# Interface mutations in a minibinder against a putative pre-16S rRNA nuclease

The starting design was a 71-residue minibinder that set its second and third helices against a putative pre-16S rRNA nuclease from Betaproteobacteria. All structures and binding outcomes described here were computed, and none came from an assay.

Target sequence: MLKPMALITPITAMAFDYGTRRVGVAVGNSVTKAGEPLKTIAAPNSDTLFKDIEQLLAEWQPNQLVVGHPTHPDGAPHEMTAKAIRFGNQLHGRFQLPVAWVDERYTSAVLEGDAQMRDNLDAHSATLILEQYFSELDTNLNTKAAD

Starting design: MSEAETYRAFLRLLYEIARNEEYRETIKQLIEGLEDVQKNPGDTSRAAYLMRQAIKLAKLVGEEQIRIAAQ

A model of the two together, with the target as the first chain:
Amino acid sequence: MLKPMALITPITAMAFDYGTRRVGVAVGNSVTKAGEPLKTIAAPNSDTLFKDIEQLLAEWQPNQLVVGHPTHPDGAPHEMTAKAIRFGNQLHGRFQLPVAWVDERYTSAVLEGDAQMRDNLDAHSATLILEQYFSELDTNLNTKAAD
Amino acid sequence: MSEAETYRAFLRLLYEIARNEEYRETIKQLIEGLEDVQKNPGDTSRAAYLMRQAIKLAKLVGEEQIRIAAQ
């Protein structure tokens, strides 16, 4: 539950679409609510991945990190779900920034049938993850205000 | 005058108009970010991002001003 006064500081967020070979990255602001694709990190190993992320964090100075996680519709365990959660925990432990997870079932994966979207999902998926995070912030604030 | 200086001047004017506290804080963050980019020349993609954010924020402030004037 978020208090309105605690949210006066706008959030600059960086979102990650974690994959084992490539990680999509997007950046955005909670007030303007638009995610922008930033880059795709080609990361064959963990050390290279986190070195690249450290450079992005130094340049963009976000105050919130966001990681998407896949979830089976029936709640069954998913190997990529556990890896995405572990990745988010590593981000927090290494960089001391808060991490939010976004359930990818609720992202605007609007065009699953679009072959071109599927071919270029990395950075676009990260923008969808980020925009879902901003949408969840609005829902929580609206729910709180109704109280 | 550099493009960053132009946007910072624009953002200062926008700050004087804006009433919403989140808009005002975002304007301050954009001004600080543009100062940082100017002091540390390098990747121009962050400067372009900050300028695009300034334009989006101007729209939000303009919509706010229209609502205030309609009251």

Helix 2 lay against two target loops, with Glu25 and Gln29 on the target's Pro10, and Tyr23 and Thr26 on its Val31. On helix 3, Arg46 met target Trp60, while Tyr49 rested among target Val27, Glu36 and Trp60. Binder Arg52 and Lys56 formed salt bridges with target Glu36, Gln53 hydrogen-bonded to target Thr32, and Leu60 covered target Val31 and Thr32. In a binder loop, Asp43 sat near the similarly charged target Glu59.

## 1. Glu22Tyr, Asp43His and Leu57Tyr

In the prediction, this triple mutant looked like a large step backward from the starting design. Binder Glu22 and Leu57 had only grazed the target, and His43 removed a negative charge near target Glu59. No reliable bound arrangement emerged, so the cause remained unclear, and the starting design was retained.

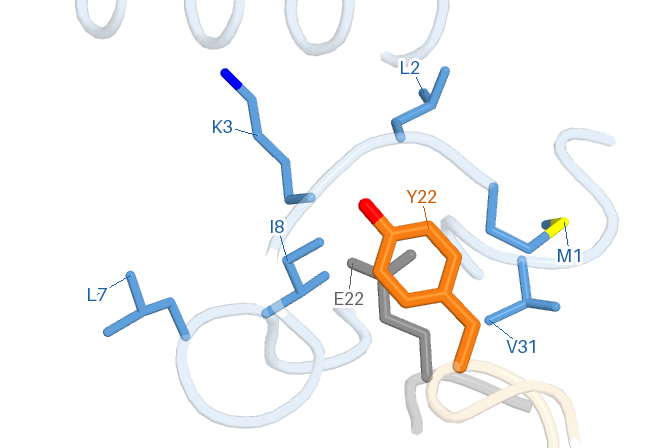
Glu22Tyr is shown with the old side chain in gray, the new one in orange, and target residues including Leu7, Ile8 and Val31 in blue. Here and below, any dashes link polar atoms that lie close in one sampled model; the text goes by what most predictions agree on, which may be fewer bonds.

## 2. Ser45Gln

The result for Ser45Gln was improved predicted binding. On helix 3, serine had scarcely reached target Glu59 and Trp60. Glutamine lay against target Leu38 and Trp60 and hydrogen-bonded to the Leu38 backbone, suggesting that its extra length brought a polar group within reach of that strand. Although binder Lys56 lost its salt bridge, the mutation was carried forward.

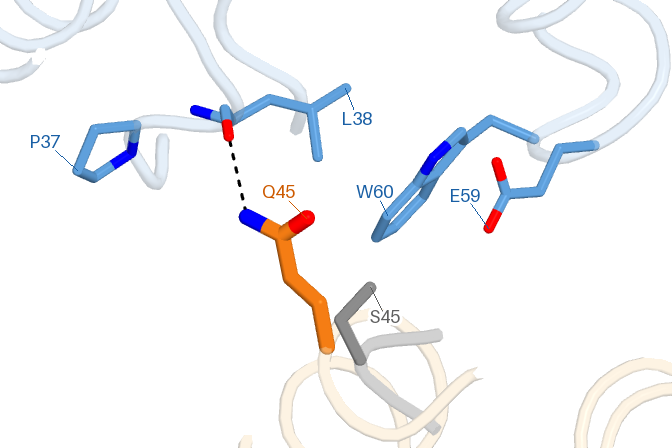
Ser45Gln is shown with target Pro37, Leu38, Glu59 and Trp60.

## 3. Glu22Tyr, Glu25Lys and Gln29Arg

Against the target, this form was predicted to perform far worse than the best design so far. Binder Glu25 and Gln29 had rested on target Pro10, but the variant could not be placed with confidence. Either the more positive helix 2 or Tyr22, shared with trial 1, may have been responsible.

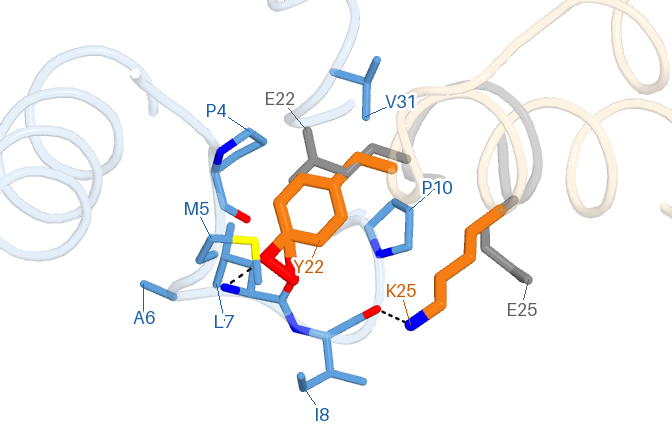
Glu22Tyr and Glu25Lys are shown with target residues including Ile8, Pro10 and Val31.

## 4. Tyr49Glu

Relative to the best design so far, Tyr49Glu was computed to be far worse. The tyrosine on helix 3 had spanned target Val27, Gly28, Glu36 and Trp60, and without it no dependable complex was obtained. Glutamate probably both sacrificed broad aromatic packing and brought a repelling charge toward target Glu36.

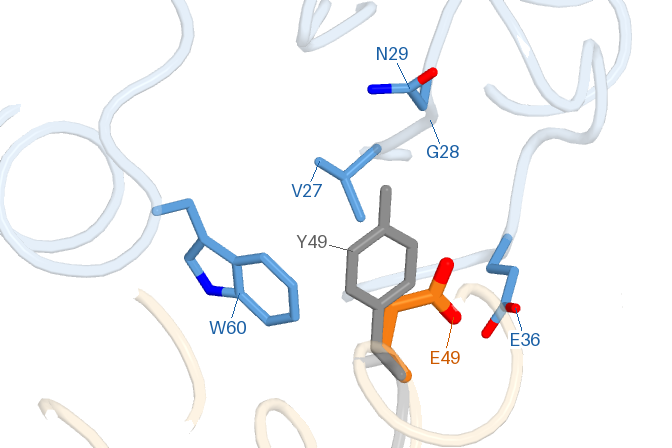
Tyr49Glu is overlaid on the earlier design's pose, beside target Val27, Gly28, Glu36 and Trp60.

## 5. Arg52Pro, Lys56Arg and Leu57Met

As modelled, this mutant looked like a step backward. Binder Pro52 gave up the salt bridge to target Glu36, while Arg56 formed one and Met57 settled against target Val31 and Thr32. Proline lacks a backbone amide hydrogen and may have destabilized helix 3, although its effect was not isolated.

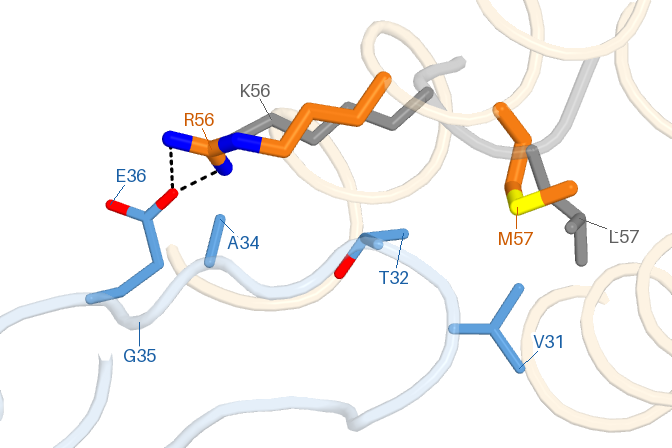
Lys56Arg and Leu57Met are shown with target Val31, Thr32, Ala34 and Glu36.

## 6. Glu22Gln, Glu25Tyr and Thr26Arg

The net effect of these helix 2 mutations was poorer predicted binding. Gln22 reached target Ile8, Tyr25 stayed on target Pro10, and Arg26 engaged target Asn29 and Val31, while binder Tyr49 lost contact with target Gly28. Added contacts alone thus did not ensure an improvement.

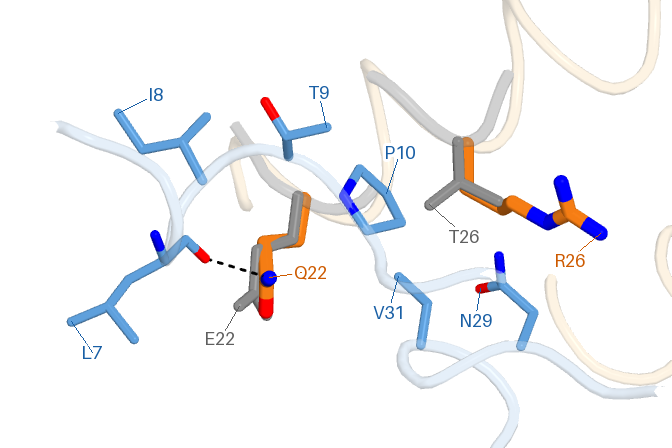
Glu22Gln and Thr26Arg are shown with target Ile8, Pro10, Asn29 and Val31.

## 7. Glu25Gln

The Glu25Gln form was predicted to perform on a par with the best design so far and was not adopted. Both side chains leaned on target Pro10, suggesting that this contact did not need a negative charge.

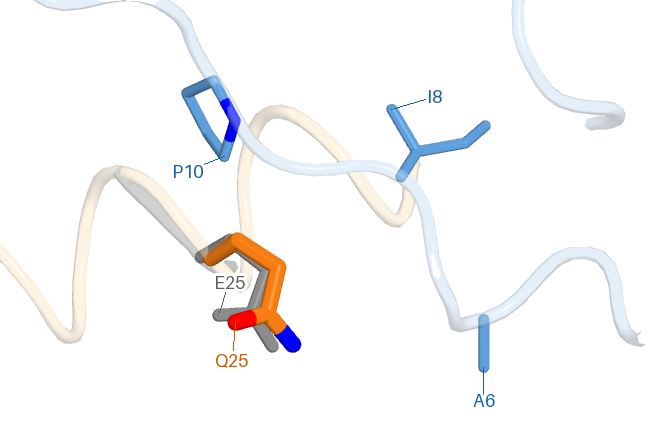
Glu25Gln is shown with target Ala6, Ile8 and Pro10.

## 8. Glu22Gln, Gln53Leu and Lys56Phe

Compared with the best design so far, this combination was computed to be much worse. Leu53 could not preserve the side-chain hydrogen bond to target Thr32, and Phe56 put a rigid ring where lysine had lain along target Thr32 and Ala34. Either might have mattered, but no trustworthy binding geometry was available to distinguish them.

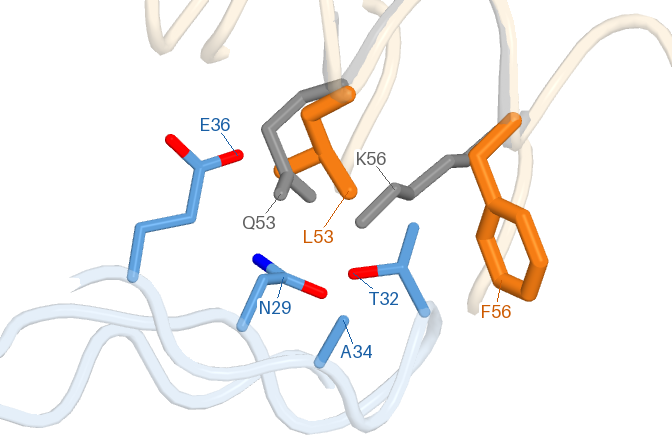
Lys56Phe and Gln53Leu are overlaid on the earlier design's pose, beside target Asn29, Thr32, Ala34 and Glu36.

## 9. Thr26Tyr

The Thr26Tyr mutant looked like an improvement in the prediction. Threonine had only brushed target Pro10, Asn29 and Val31, whereas tyrosine pressed against all three, plausibly filling space between helix 2 and the target loops. Binder Glu22 gained contact with target Val31, and binder Lys56 regained its salt bridge, while contacts with target Gly28 and Ala34 were lost. The mutation was kept alongside Ser45Gln.

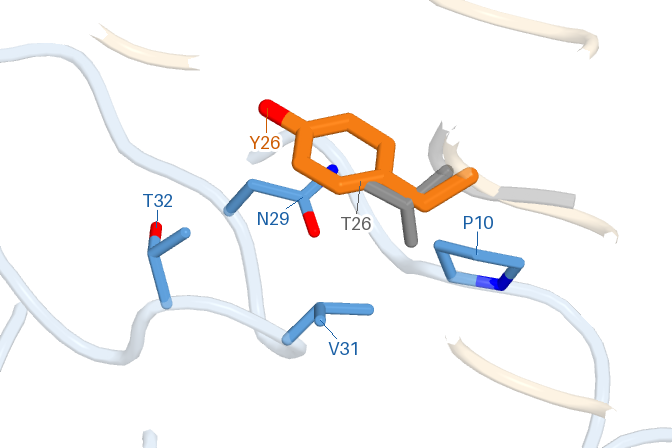
Thr26Tyr is shown with target Pro10, Asn29, Val31 and Thr32.

## 10. Tyr26Ile, Arg46Lys and Arg52Ile

The outcome of these mutations was much poorer predicted binding. Binder Ile26 kept the tyrosine's partners, and Lys46 preserved a hydrogen bond to the backbone of target Glu59. However, both salt bridges to target Glu36 disappeared, from binder positions 52 and 56. Lost charge pairing and the smaller side chain at position 26 were both plausible causes.

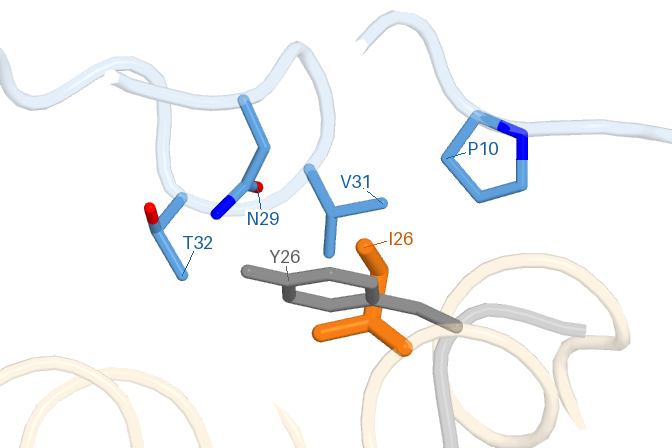
Tyr26Ile is shown with target Pro10, Asn29, Val31 and Thr32.

## 11. Glu25Ile, Asp36Thr and Met51Arg

Against the target, this form was predicted to outperform the best design so far. Binder Ile25 offered target Pro10 a nonpolar partner in place of glutamate, while binder positions 36 and 51 made no persistent target contact before or after. Binder Glu21 and Glu22 now reached target Ile8, and binder Lys56 exchanged its salt bridge for contact with target Ala34. Hydrophobic packing may have helped, but no mutation could be credited alone. All three were carried forward.

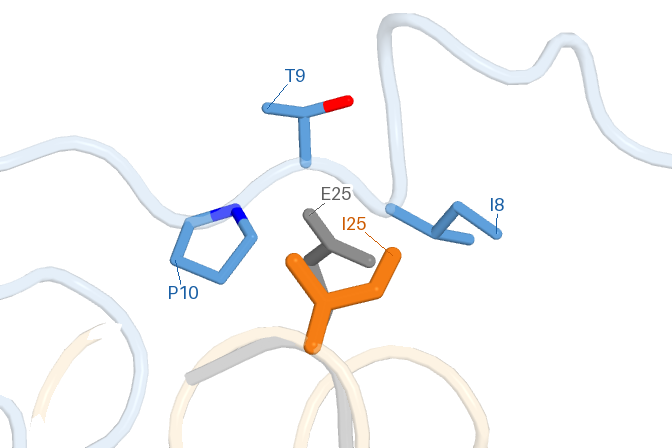
Glu25Ile is shown with target Ile8, Thr9 and Pro10.

## 12. Tyr26Trp

Set beside the best design so far, Tyr26Trp was computed to be far worse. Both rings contacted target Pro10, Asn29 and Val31, so the contacts did not explain the decline. The larger indole may have fitted the space poorly.

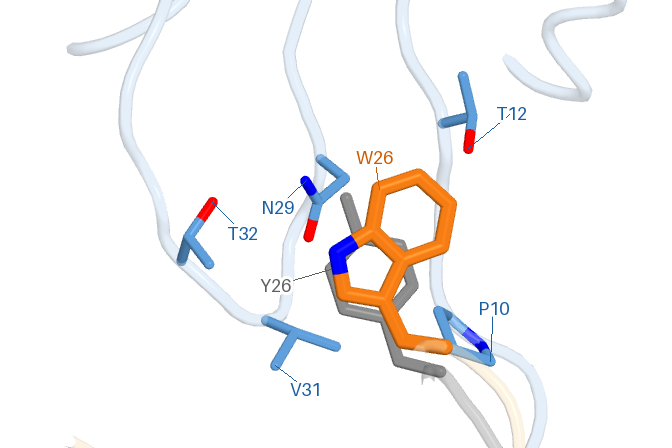
Tyr26Trp is shown with target residues including Pro10, Asn29 and Val31.

## 13. Glu21Val

The Glu21Val mutant appeared to make little predicted difference and was not retained. Valine touched target Ile8 as glutamate had, suggesting that this helix 2 position gained little from hydrophobicity.

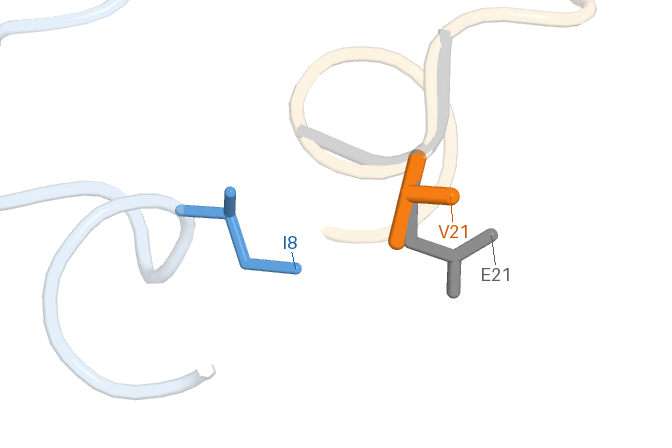
Glu21Val is shown with target Ile8.

## 14. Tyr26Phe, Gln45Glu and Tyr49Gln

Taken together, these mutations gave much weaker predicted binding. Phe26 lost target Pro10, and Gln49 lost target Val27 and Gly28. Binder Glu45 made no lasting contact, consistent with a carboxylate being unable to donate a hydrogen bond to the backbone of target Leu38. New polar contacts from binder Arg46 and Lys56 evidently did not compensate.

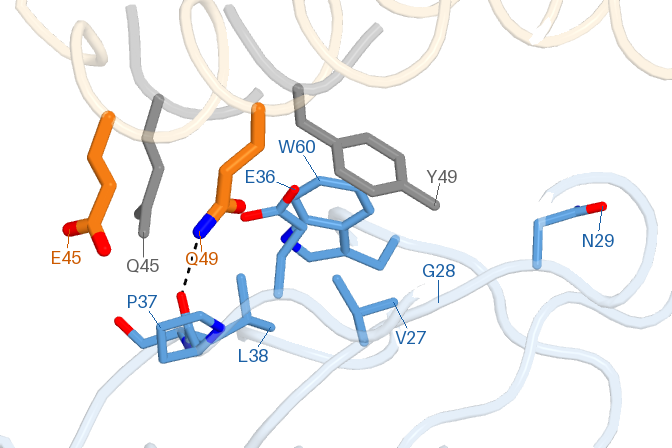
Tyr49Gln and Gln45Glu are shown with target Val27, Gly28, Glu36, Leu38 and Trp60.

## 15. Arg46Glu

The Arg46Glu form was predicted to perform worse than the best design so far. Arginine on helix 3 had lain against target Glu59 and Trp60. Glutamate kept the tryptophan contact but placed a negative charge beside Glu59, making repulsion the likely explanation.

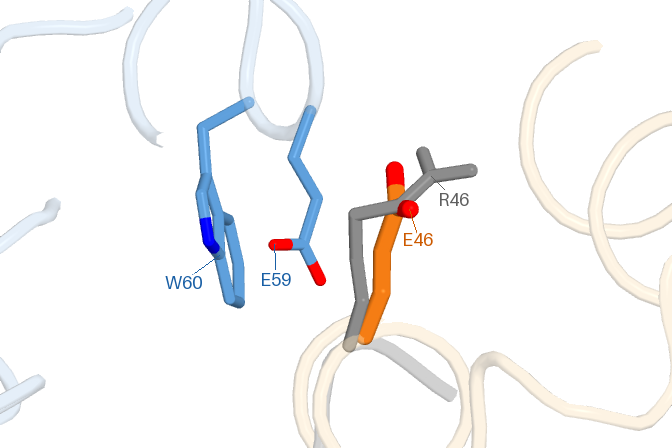
Arg46Glu is shown with target Glu59 and Trp60.

## 16. Ile25Val

In the computed comparison, Ile25Val was about equivalent to the best design so far, and isoleucine stayed. Valine still contacted target Pro10, so the extra carbon appeared dispensable.

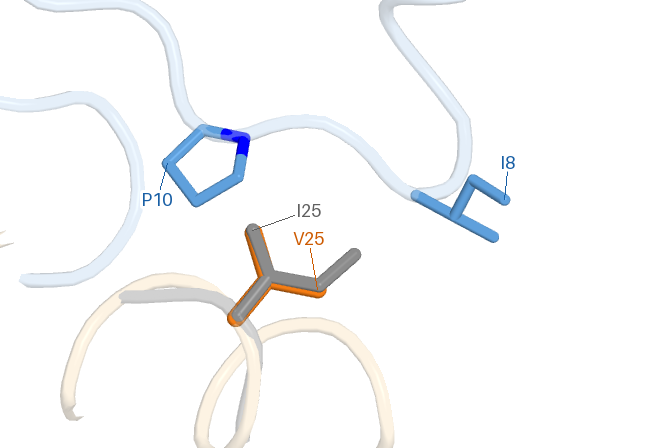
Ile25Val is shown with target Ile8 and Pro10.

## 17. Glu22Arg, Gln29Arg and Leu60Phe

As modelled, this mutant looked like a major setback. Arg22 hydrogen-bonded to target Ser30 but left target Pro10 and Val31. Arg29 traded packing against target Pro10 for a hydrogen bond to its backbone, and Phe60 lost target Val31. The new polar contacts may have been poor substitutes for covering these nonpolar residues.

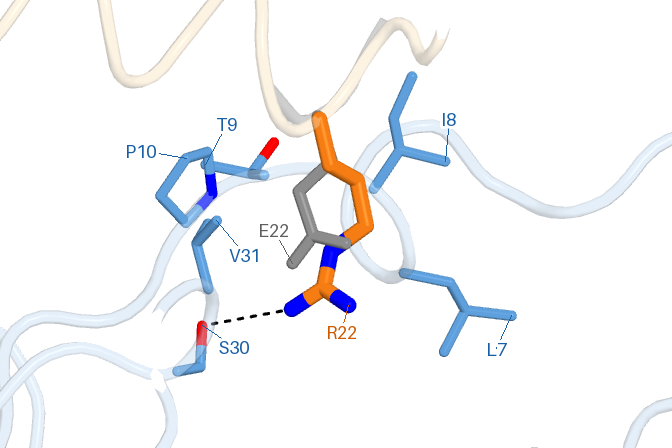
Glu22Arg is shown with target Ile8, Pro10, Ser30 and Val31.

## The final design and the target's preferences

The best design overall came from trial 11 and carried Glu25Ile, Thr26Tyr, Asp36Thr, Ser45Gln and Met51Arg. It was predicted to bind far better than the starting design, with a confidently modelled interface.

Final design: MSEAETYRAFLRLLYEIARNEEYRIYIKQLIEGLETVQKNPGDTQRAAYLRRQAIKLAKLVGEEQIRIAAQ

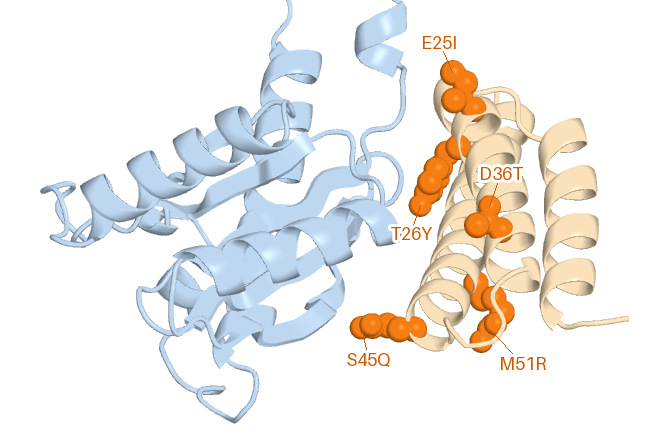
The final complex is shown with the target in pale blue, the binder in pale orange, and side chains that differ from the start as orange spheres.

On helix 2, the predictions favored tyrosine at position 26, against target Pro10, Asn29 and Val31. Position 25 accepted isoleucine or valine, and position 21 glutamate or valine. On helix 3, they favored an aromatic Tyr49 spanning target Val27 and Trp60, Gln45 reaching the backbone of target Leu38, and Arg46 beside target Glu59. Support was less direct for Arg52 pairing with target Glu36, Gln53 bonding to target Thr32 and Leu60 covering target Val31, since these were changed only in combinations.

The predictions disfavored tryptophan at binder position 26 and glutamate at 46 or 49. More tentatively, they argued against proline within helix 3 and added positive residues facing target Pro10 and Val31.